Antibody substitutions at the surface of LptE

LptE is a lipoprotein of Pseudomonadota that helps assemble lipopolysaccharide in the outer membrane. The modelled antibody site spanned several of its strands, a neighbouring helix and nearby loops. All structures and binding effects described here were computed, not measured.

Target sequence: MRRSTRSLVIVTALALGACGFHLRGDVALAPGLQRVHVSSSDTGSPLKSNIEDALRRGGATIEVNPGEGVGEVKMTGVGVTTQVASVGGNARVNEFSMVYHVDLEVSDGAGKALLEKQPIEQHRNFTFDQTQAIGTGSVQDQIRREMERDMTAAIMRRIDAIQRRLAH

Starting antibody Fv: VH: QVQLVQSGAEVKKPGSSVKVSCKASGGIFFLQTISWVRQAPGQGLEWMGGIQIFFGIANYAQKFQGRVTITADESTSTAYMELSSLRSEDTAVYYCARKMQGGRNYDVFDIWGQGTMVTVSS VL: DIQMTQSPSTLSASVGDRVTITCRASQSIEDYLAWYQQKPGKAPKLLIYKSDKLQSGVPSRFSGSGSGTEFTLTISSLQPDDFATYYCQQVIDVPPTFGGGTKVEIK

Backbone model:
Amino acid sequence: MRRSTRSLVIVTALALGACGFHLRGDVALAPGLQRVHVSSSDTGSPLKSNIEDALRRGGATIEVNPGEGVGEVKMTGVGVTTQVASVGGNARVNEFSMVYHVDLEVSDGAGKALLEKQPIEQHRNFTFDQTQAIGTGSVQDQIRREMERDMTAAIMRRIDAIQRRLAH
Amino acid sequence: QVQLVQSGAEVKKPGSSVKVSCKASGGIFFLQTISWVRQAPGQGLEWMGGIQIFFGIANYAQKFQGRVTITADESTSTAYMELSSLRSEDTAVYYCARKMQGGRNYDVFDIWGQGTMVTVSS
Amino acid sequence: DIQMTQSPSTLSASVGDRVTITCRASQSIEDYLAWYQQKPGKAPKLLIYKSDKLQSGVPSRFSGSGSGTEFTLTISSLQPDDFATYYCQQVIDVPPTFGGGTKVEIK
């Protein structure tokens, strides 16, 4: 009787939390991330707007300014490094390595850390034939778009994991 | 092999804006990060910001946030720094500089432009 | 921001002297430190990166050492061409910051 009552309450609470029939939009928002401010140390790339758009699709309200009750998605250390490796004796073909780096922090509206600063990196290696420099612009654009898309996805995977952990 | 050539000296009035150019040659422009460093007369060096060309990722020192805009034009291999709301204390030589190629641990400036004197006076 | 402090601010030395310039960081910067030489009316020139790596084309009389918070630039035998102002710079964090400079005067 007494032990059965406690077990029923626990099972009922877990069953309510496990009601997977809820639509994804209704369950995706965690406490402290329903209203969010997004900041980025960079300007000129679509990183911030891409994250804002993804958060909106998940049902969050994007606030223009930080403040009480507003979660913070903070991207710092945003940058790209490159390494050039020339083919010995023949500088016609260059090999490159690119690293796109973001430090991600997430906090709730009270300033409590939901994700401590975590580095996220996207790596690409490619070759560039200097004799075809004029014709390579579309390949560069494709690589840029892929790295930007992959970075957005990597950041959103972390945010979604936080939301799942905290949503009941 | 990379060379950076800057635009000429400018005299400006307080409250106006200045846009300094930095033309790169002898390298692969879209792979570079171009930074801007200024030096007031008789003073030390002060980093203002920089841009990674390929991604258009720009970062600014907090002191200049809202007043500085750093851009690049790949078709002309030229970086630009625009500083607005000029004050007399903005009188300085403005340098563009390239970050040394390599991994993240080589964020030093191995190639510099010749400098552009900007004088702000009534 | 990481504060970089150089000493001395001015140094007088004779040709042939061993010259040492010190740079201190307000917090650990590991070995992410560069040294620059600047002559009047000219852009800075990179001498040393990563605390102790000599840039290509820089005379071997220049050397760097240190890690953490304390760093030195050494000129083993001062030459007349070494009359200049020297700057350290940390590159571990944004914004990268410079020391106040050390002017080396030939006596």
């Amino acid at each position: 009787m007494r032990r059965s009552t406690r077990s029923l309450v626990i099972v009922t609470a877990l069953a309510l939390g496990a009601c997977g029939f809820h639509l994804r939009g209704d369950v995706a928002l965690a406490p402290g991330l329903q209203r969010v401010h997004v900041s980025s140390s960079d300007t000129g790339s679509p990183l911030k707007s891409n994250i804002e758009d993804a958060l909106r699709r998940g049902g969050a309200t994007i606030e223009v300014n930080p403040g009480e009750g507003v979660g913070e998605v903070k991207m710092t250390g945003v940058g790209v490094t490159t390494q050039v490796a020339s083919v010995g004796g023949n500088a016609r073909v260059n090999e490159f390595s690119m690293v796109y780096h973001v430090d991600l922090e997430v906090s709730d509206g009270a300033g409590k850390a939901l994700l401590e600063k975590q580095p996220i990196e996207q790596h690409r290696n490619f070759t560039f034939d200097q004799t075809q420099a004029i014709g390579t612009g579309s390949v560069q654009d494709q690589i840029r778009r892929e790295m930007e898309r992959d970075m957005t996805a990597a950041i959103m995977r972390r945010i979604d994991a936080i939301q799942r952990r905290l949503a009941h | 092999q990379v060379q950076l050539v800057q635009s000429g000296a400018e005299v400006k009035k307080p409250g106006s804006s200045v846009k300094v150019s930095c033309k790169a040659s002898g390298g692969i422009f879209f792979l570079q990060t171009i930074s801007w460093v200024r030096q007031a007369p008789g003073q030390g060096l002060e980093w203002m910001g920089g841009i990674q060309i390929f991604f258009g990722i720009a970062n600014y020192a907090q002191k200049f946030q809202g007043r500085v805009t750093i851009t690049a034009d790949e078709s002309t291999s030229t970086a630009y720094m625009e500083l607005s709301s000029l004050r007399s204390e903005d009188t300085a030589v403005y340098y563009c500089a390239r970050k040394m190629q390599g991994g993240r641990n080589y964020d030093v400036f191995d190639i510099w432009g010749q400098g552009t004197m900007v004088t702000v006076s009534s | 921001d990481i504060q970089m402090t150089q000493s001395p601010s001015t140094l007088s030395a004779s040709v042939g002297d061993r010259v040492t310039i010190t740079c201190r960081a307000s917090q650990s910067i590991e070995d992410y430190l560069a040294w620059y030489q600047q002559k009047p009316g000219k852009a800075p020139k990179l001498l040393i990166y990563k605390s102790d790596k000599l840039q290509s084309g820089v005379p071997s009389r220049f050397s760097g050492s240190g890690s953490g918070t304390e760093f030195t630039l050494t000129i083993s035998s001062l030459q007349p061409d070494d009359f200049a102002t020297y700057y350290c710079q940390q590159v571990i964090d944004v914004p990268p910051t410079f020391g106040g400079g050390t002017k080396v005067e030939i006596k």

Antibody residues carry the prefix H: (heavy chain) or L: (light chain) and are numbered sequentially along each chain; unprefixed residues belong to LptE. Each design was built on and compared with the reference, the best design up to that point, initially the starting Fv.

The first substitution, H:F54L, replaced a CDR-H2 ring that lay against Met98 and the helix residues Gln140, Ile143 and Arg144. It was predicted to boost binding greatly and became the reference. Leucine kept Met98, Gln140 and Arg144, but lost Ile143 and a backbone hydrogen bond to Arg144. A smaller, more flexible hydrophobic side chain may have fitted more easily between strand and helix.

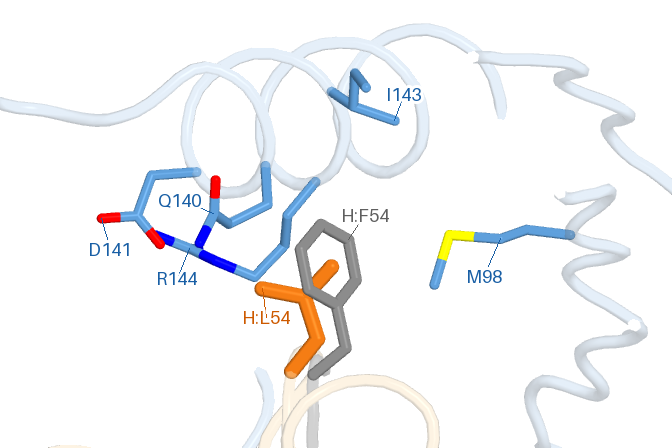
H:F54L beside Met98, Gln140, Ile143 and Arg144, with the old side chain gray, the new one orange and target residues blue. Throughout, dashed lines are the polar contacts of just the one model drawn; the text counts only contacts that most of the models share.

H:Q52E + H:A58R altered two CDR-H2 residues: H:Gln52 touched Val80, and H:Ala58 formed a backbone hydrogen bond with Thr43. The pair ranked worse. Glutamate still met Val80 and arginine added bonding to Thr43, but H:Leu31 lost its hydrogen bond to Thr82. Placing a charge against hydrophobic valine was one plausible cost.

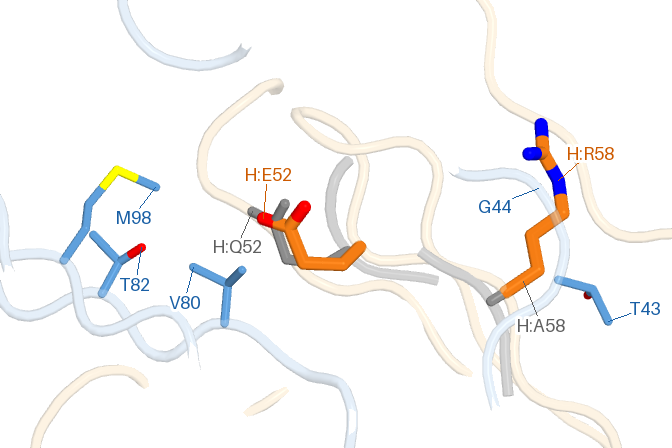
H:Q52E + H:A58R near Thr43, Gly44 and Val80.

H:A58R + H:N105P combined the same change beside Thr43 with one at a CDR-H3 residue lacking steady target contact. This design was predicted to bind better and became the reference. H:Arg58 kept the Thr43 bond, added a backbone hydrogen bond to Asp42 and lay against Gly44, while H:Asn59 engaged Ser41. Proline made no lasting contact. A closer fit to the target loop or a stiffer CDR-H3 could have been responsible.

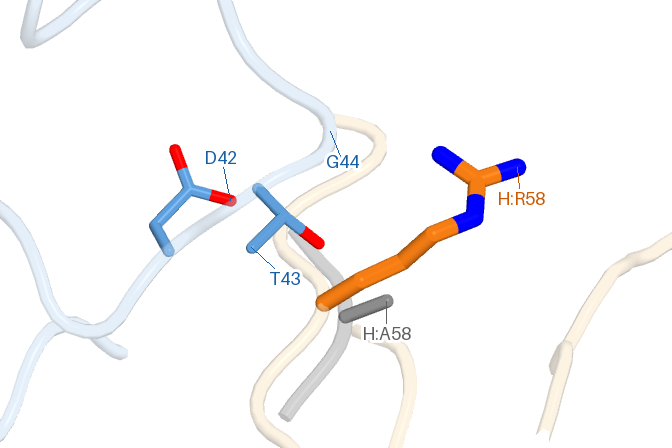
H:A58R with Asp42, Thr43 and Gly44.

In H:G56D + H:N59E, the glycine only grazed the loop around Gly44, whereas the asparagine hydrogen-bonded to Ser41 and the Val78 backbone. Predicted binding was essentially unchanged, and the reference stayed. Aspartate gained Gly44 and a backbone bond with Ser45; glutamate kept Ser41 but lost Val78. Gains and losses may have cancelled.

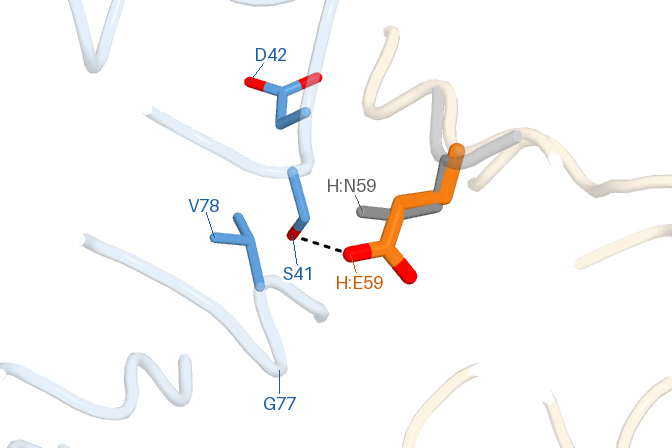
H:N59E near Ser41, Asp42 and Val78.

H:Q52E was then made alone, again replacing the glutamine against Val80. It was computed to be strongly unfavorable. Glutamate hardly reached Val80, and H:Gln101 lost a hydrogen bond to Thr82. Removing water from a carboxylate beside a nonpolar surface is costly, which could explain both designs containing it.

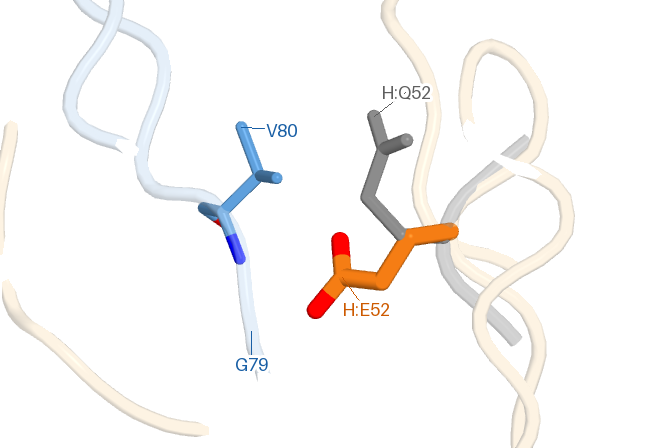
H:Q52E beside Gly79 and Val80.

H:I57T + H:Y106D changed a CDR-H2 isoleucine nestled among Asp42, Val78, Gly79 and Tyr100, and a CDR-H3 tyrosine without steady contact. The combination ranked far worse. Threonine retained only Asp42, and aspartate found no partner. The smaller, polar threonine probably left a hydrophobic patch uncovered, although the aspartate may have contributed.

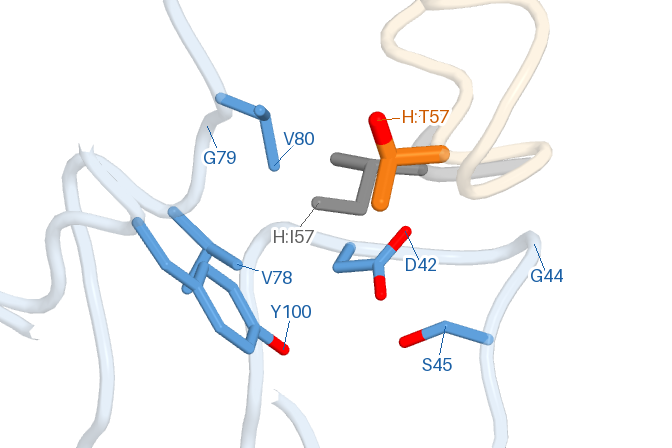
H:I57T among Asp42, Val78, Gly79 and Tyr100.

H:F30L + H:I57W changed that isoleucine together with a CDR-H1 ring resting against Phe128 and Gln140. The pair was predicted to impair binding. The antibody shifted: leucine met Ile134 instead, and tryptophan left Val78 and Gly79, reaching Arg144 and hydrogen-bonding to Glu148. Its bulk may have displaced the antibody, but the loss of the CDR-H1 ring could also have mattered.

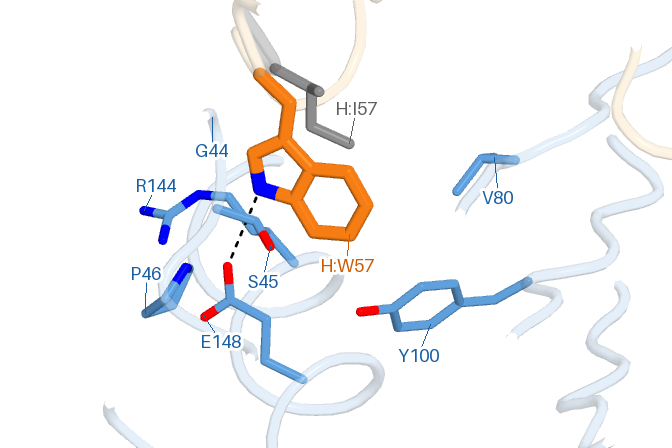
H:I57W near Val80, Tyr100, Arg144 and Glu148, with the old binder laid onto the new pose.

H:I57L + H:Y106R returned to the isoleucine between Asp42 and Tyr100 and the tyrosine that lacked steady contact. Predicted binding was worse. Leucine gained Ser45 and Val80 but lost Tyr100, arginine found no steady partner, and L:Asp93 lost a salt bridge with Lys117. Since leucine and isoleucine are isomers, shape may have counted here as well as hydrophobicity, though the arginine's share was unknown.

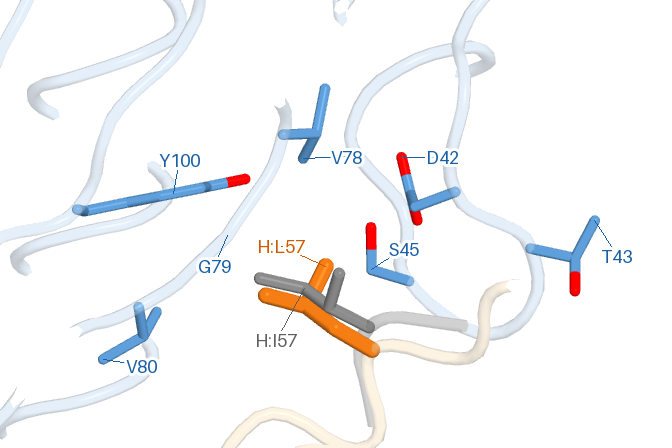
H:I57L among Asp42, Val78, Val80 and Tyr100.

H:F55N + H:G102D replaced a CDR-H2 ring surrounded by Val80, Met98, Tyr100, Arg144, Met147 and Glu148, and a CDR-H3 glycine whose backbone bonded with Thr82. The design ranked far worse. No reliable binding arrangement emerged, so new contacts could not be assigned. Asparagine may have been too polar for the largely hydrophobic pocket, or aspartate may have crowded the approach to Thr82.

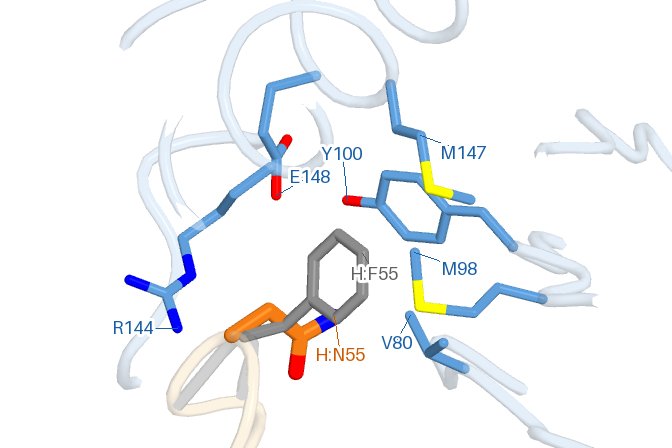
H:F55N with Val80, Met98, Tyr100 and Met147.

H:F30W + H:F55Y enlarged the ring against Phe128 and Gln140 and added a hydroxyl to the ring in that pocket. Together they were predicted to diminish binding sharply. Both kept their partners, and tryptophan added Phe126, so their own contacts did not explain the result. A buried, unpaired hydroxyl or crowding by tryptophan was possible.

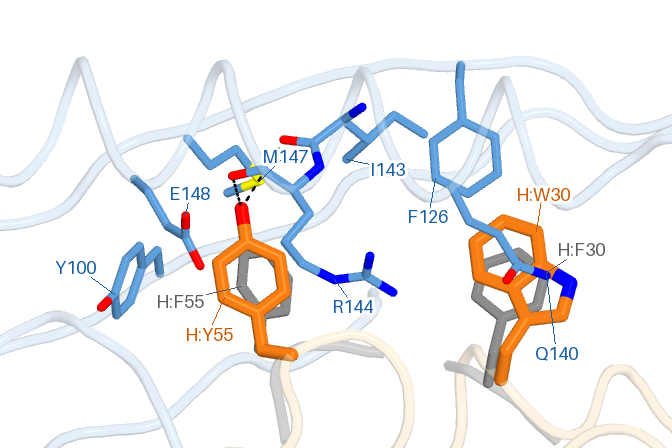
H:F30W + H:F55Y near Tyr100, Phe126, Gln140 and Met147.

H:F30N + H:I57P again changed the residues facing Phe128 and the Val78–Tyr100 patch. This was computed to be highly unfavorable. The antibody moved, with asparagine only brushing Ile134 and proline scarcely reaching Asp42. Hydrophobic contact was lost at both sites, and proline may have distorted CDR-H2, since H:Arg58 lost its backbone pairing with Thr43.

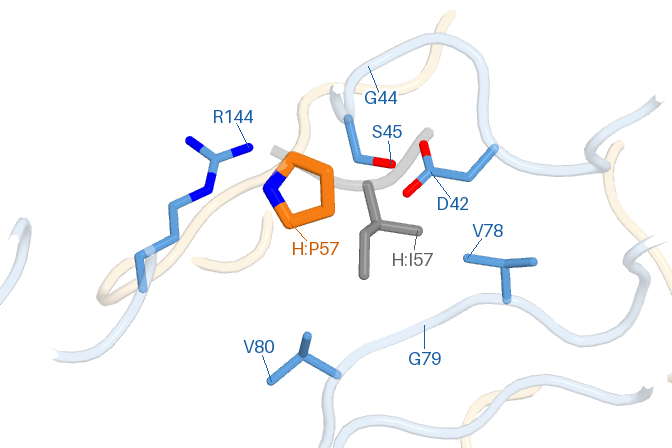
H:I57P near Asp42, Val78, Gly79 and Val80.

H:F55L + L:P95F altered the pocket ring between Val80 and Met147 and a CDR-L3 proline without steady contact. The pair was predicted to improve binding and became the reference. Leucine kept Val80, Tyr100 and Arg144 but gave up Met98, Met147 and Glu148. L:Phe95 settled against Ser41 and L:Val94 against Gly77, so a broader light-chain footprint may have helped.

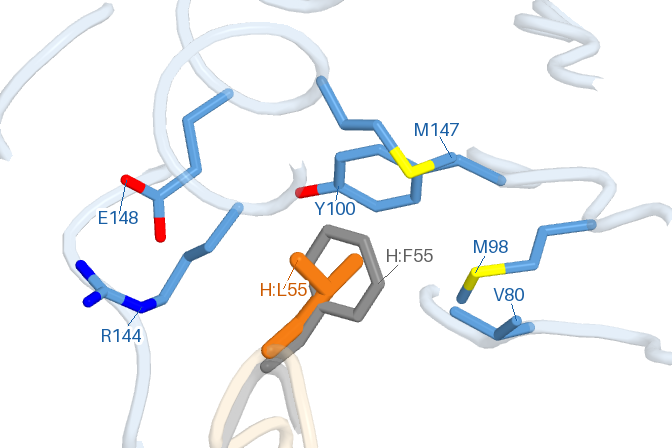
H:F55L among Val80, Met98, Tyr100 and Arg144.

H:I57K changed only the isoleucine touching Asp42, Val78, Gly79 and Tyr100. It was predicted to bind far worse. Lysine formed salt bridges with Asp42 and Glu148 and hydrogen bonds to Ser45 and Tyr100, but left Val78 and Gly79. These polar gains apparently could not repay the cost of burying a charge and losing isoleucine's fit.

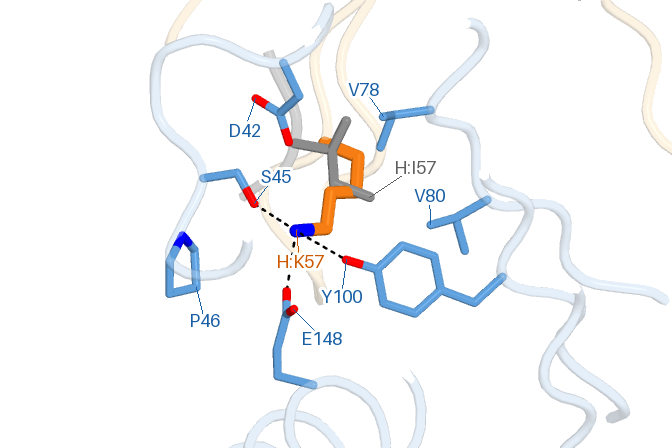
H:I57K with Asp42, Ser45, Tyr100 and Glu148.

H:L55F restored phenylalanine where leucine touched Val80, Tyr100 and Arg144. It ranked about the same, leaving the reference in place. The ring regained Met98, Met147 and Glu148, while H:Ile57 lost Gly79. Either hydrophobic residue thus seemed adequate, pointing to L:P95F as the likelier source of the earlier gain.

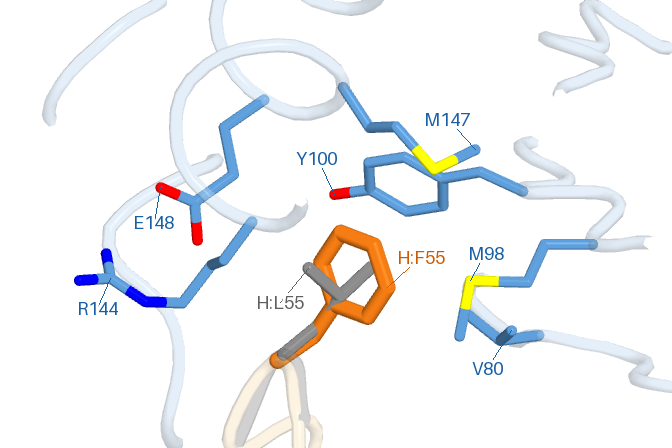
H:L55F among Val80, Met98, Tyr100 and Met147.

The best design overall carried H:F54L + H:F55L + H:A58R + H:N105P + L:P95F. It had a confidently modelled interface and was predicted to bind far better than the starting Fv.

Final antibody Fv: VH: QVQLVQSGAEVKKPGSSVKVSCKASGGIFFLQTISWVRQAPGQGLEWMGGIQILLGIRNYAQKFQGRVTITADESTSTAYMELSSLRSEDTAVYYCARKMQGGRPYDVFDIWGQGTMVTVSS VL: DIQMTQSPSTLSASVGDRVTITCRASQSIEDYLAWYQQKPGKAPKLLIYKSDKLQSGVPSRFSGSGSGTEFTLTISSLQPDDFATYYCQQVIDVFPTFGGGTKVEIK

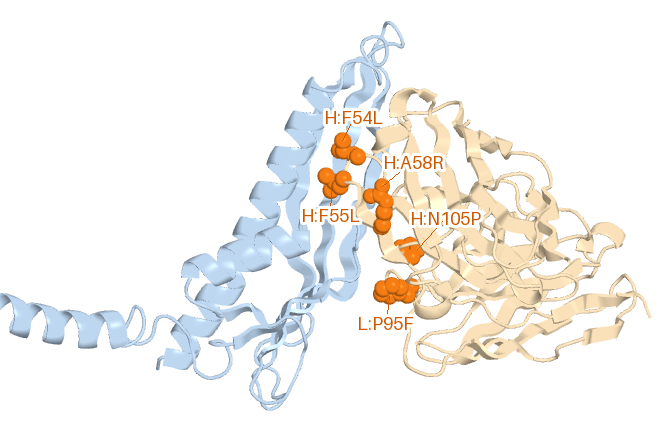
The final complex, with LptE pale blue, the antibody pale orange and side chains differing from the start as orange spheres.

Against LptE, the predictions favored a closely fitted hydrophobic CDR-H2: leucine at H:54 between Met98 and the helix, leucine or phenylalanine at H:55 against Val80 and Tyr100, and isoleucine at H:57 over Val78 and Gly79. Neutral glutamine suited H:52 beside Val80. Around this core they supported H:Phe30 against Phe128, L:Phe95 against Ser41, and backbone pairing from H:Gly102 to Thr82 and from H:Arg58 to Thr43, although H:Arg58 was favorable only in a design that also introduced H:Pro105.

The predictions most clearly disfavored glutamate at H:52 and lysine at H:57. With less certainty, because the substitutions came in pairs, they also argued against polar groups at H:55 and the other replacements tried at H:30 and H:57. Hydrophobic side chains of the appropriate shape were favored over extra bulk or additional salt bridges.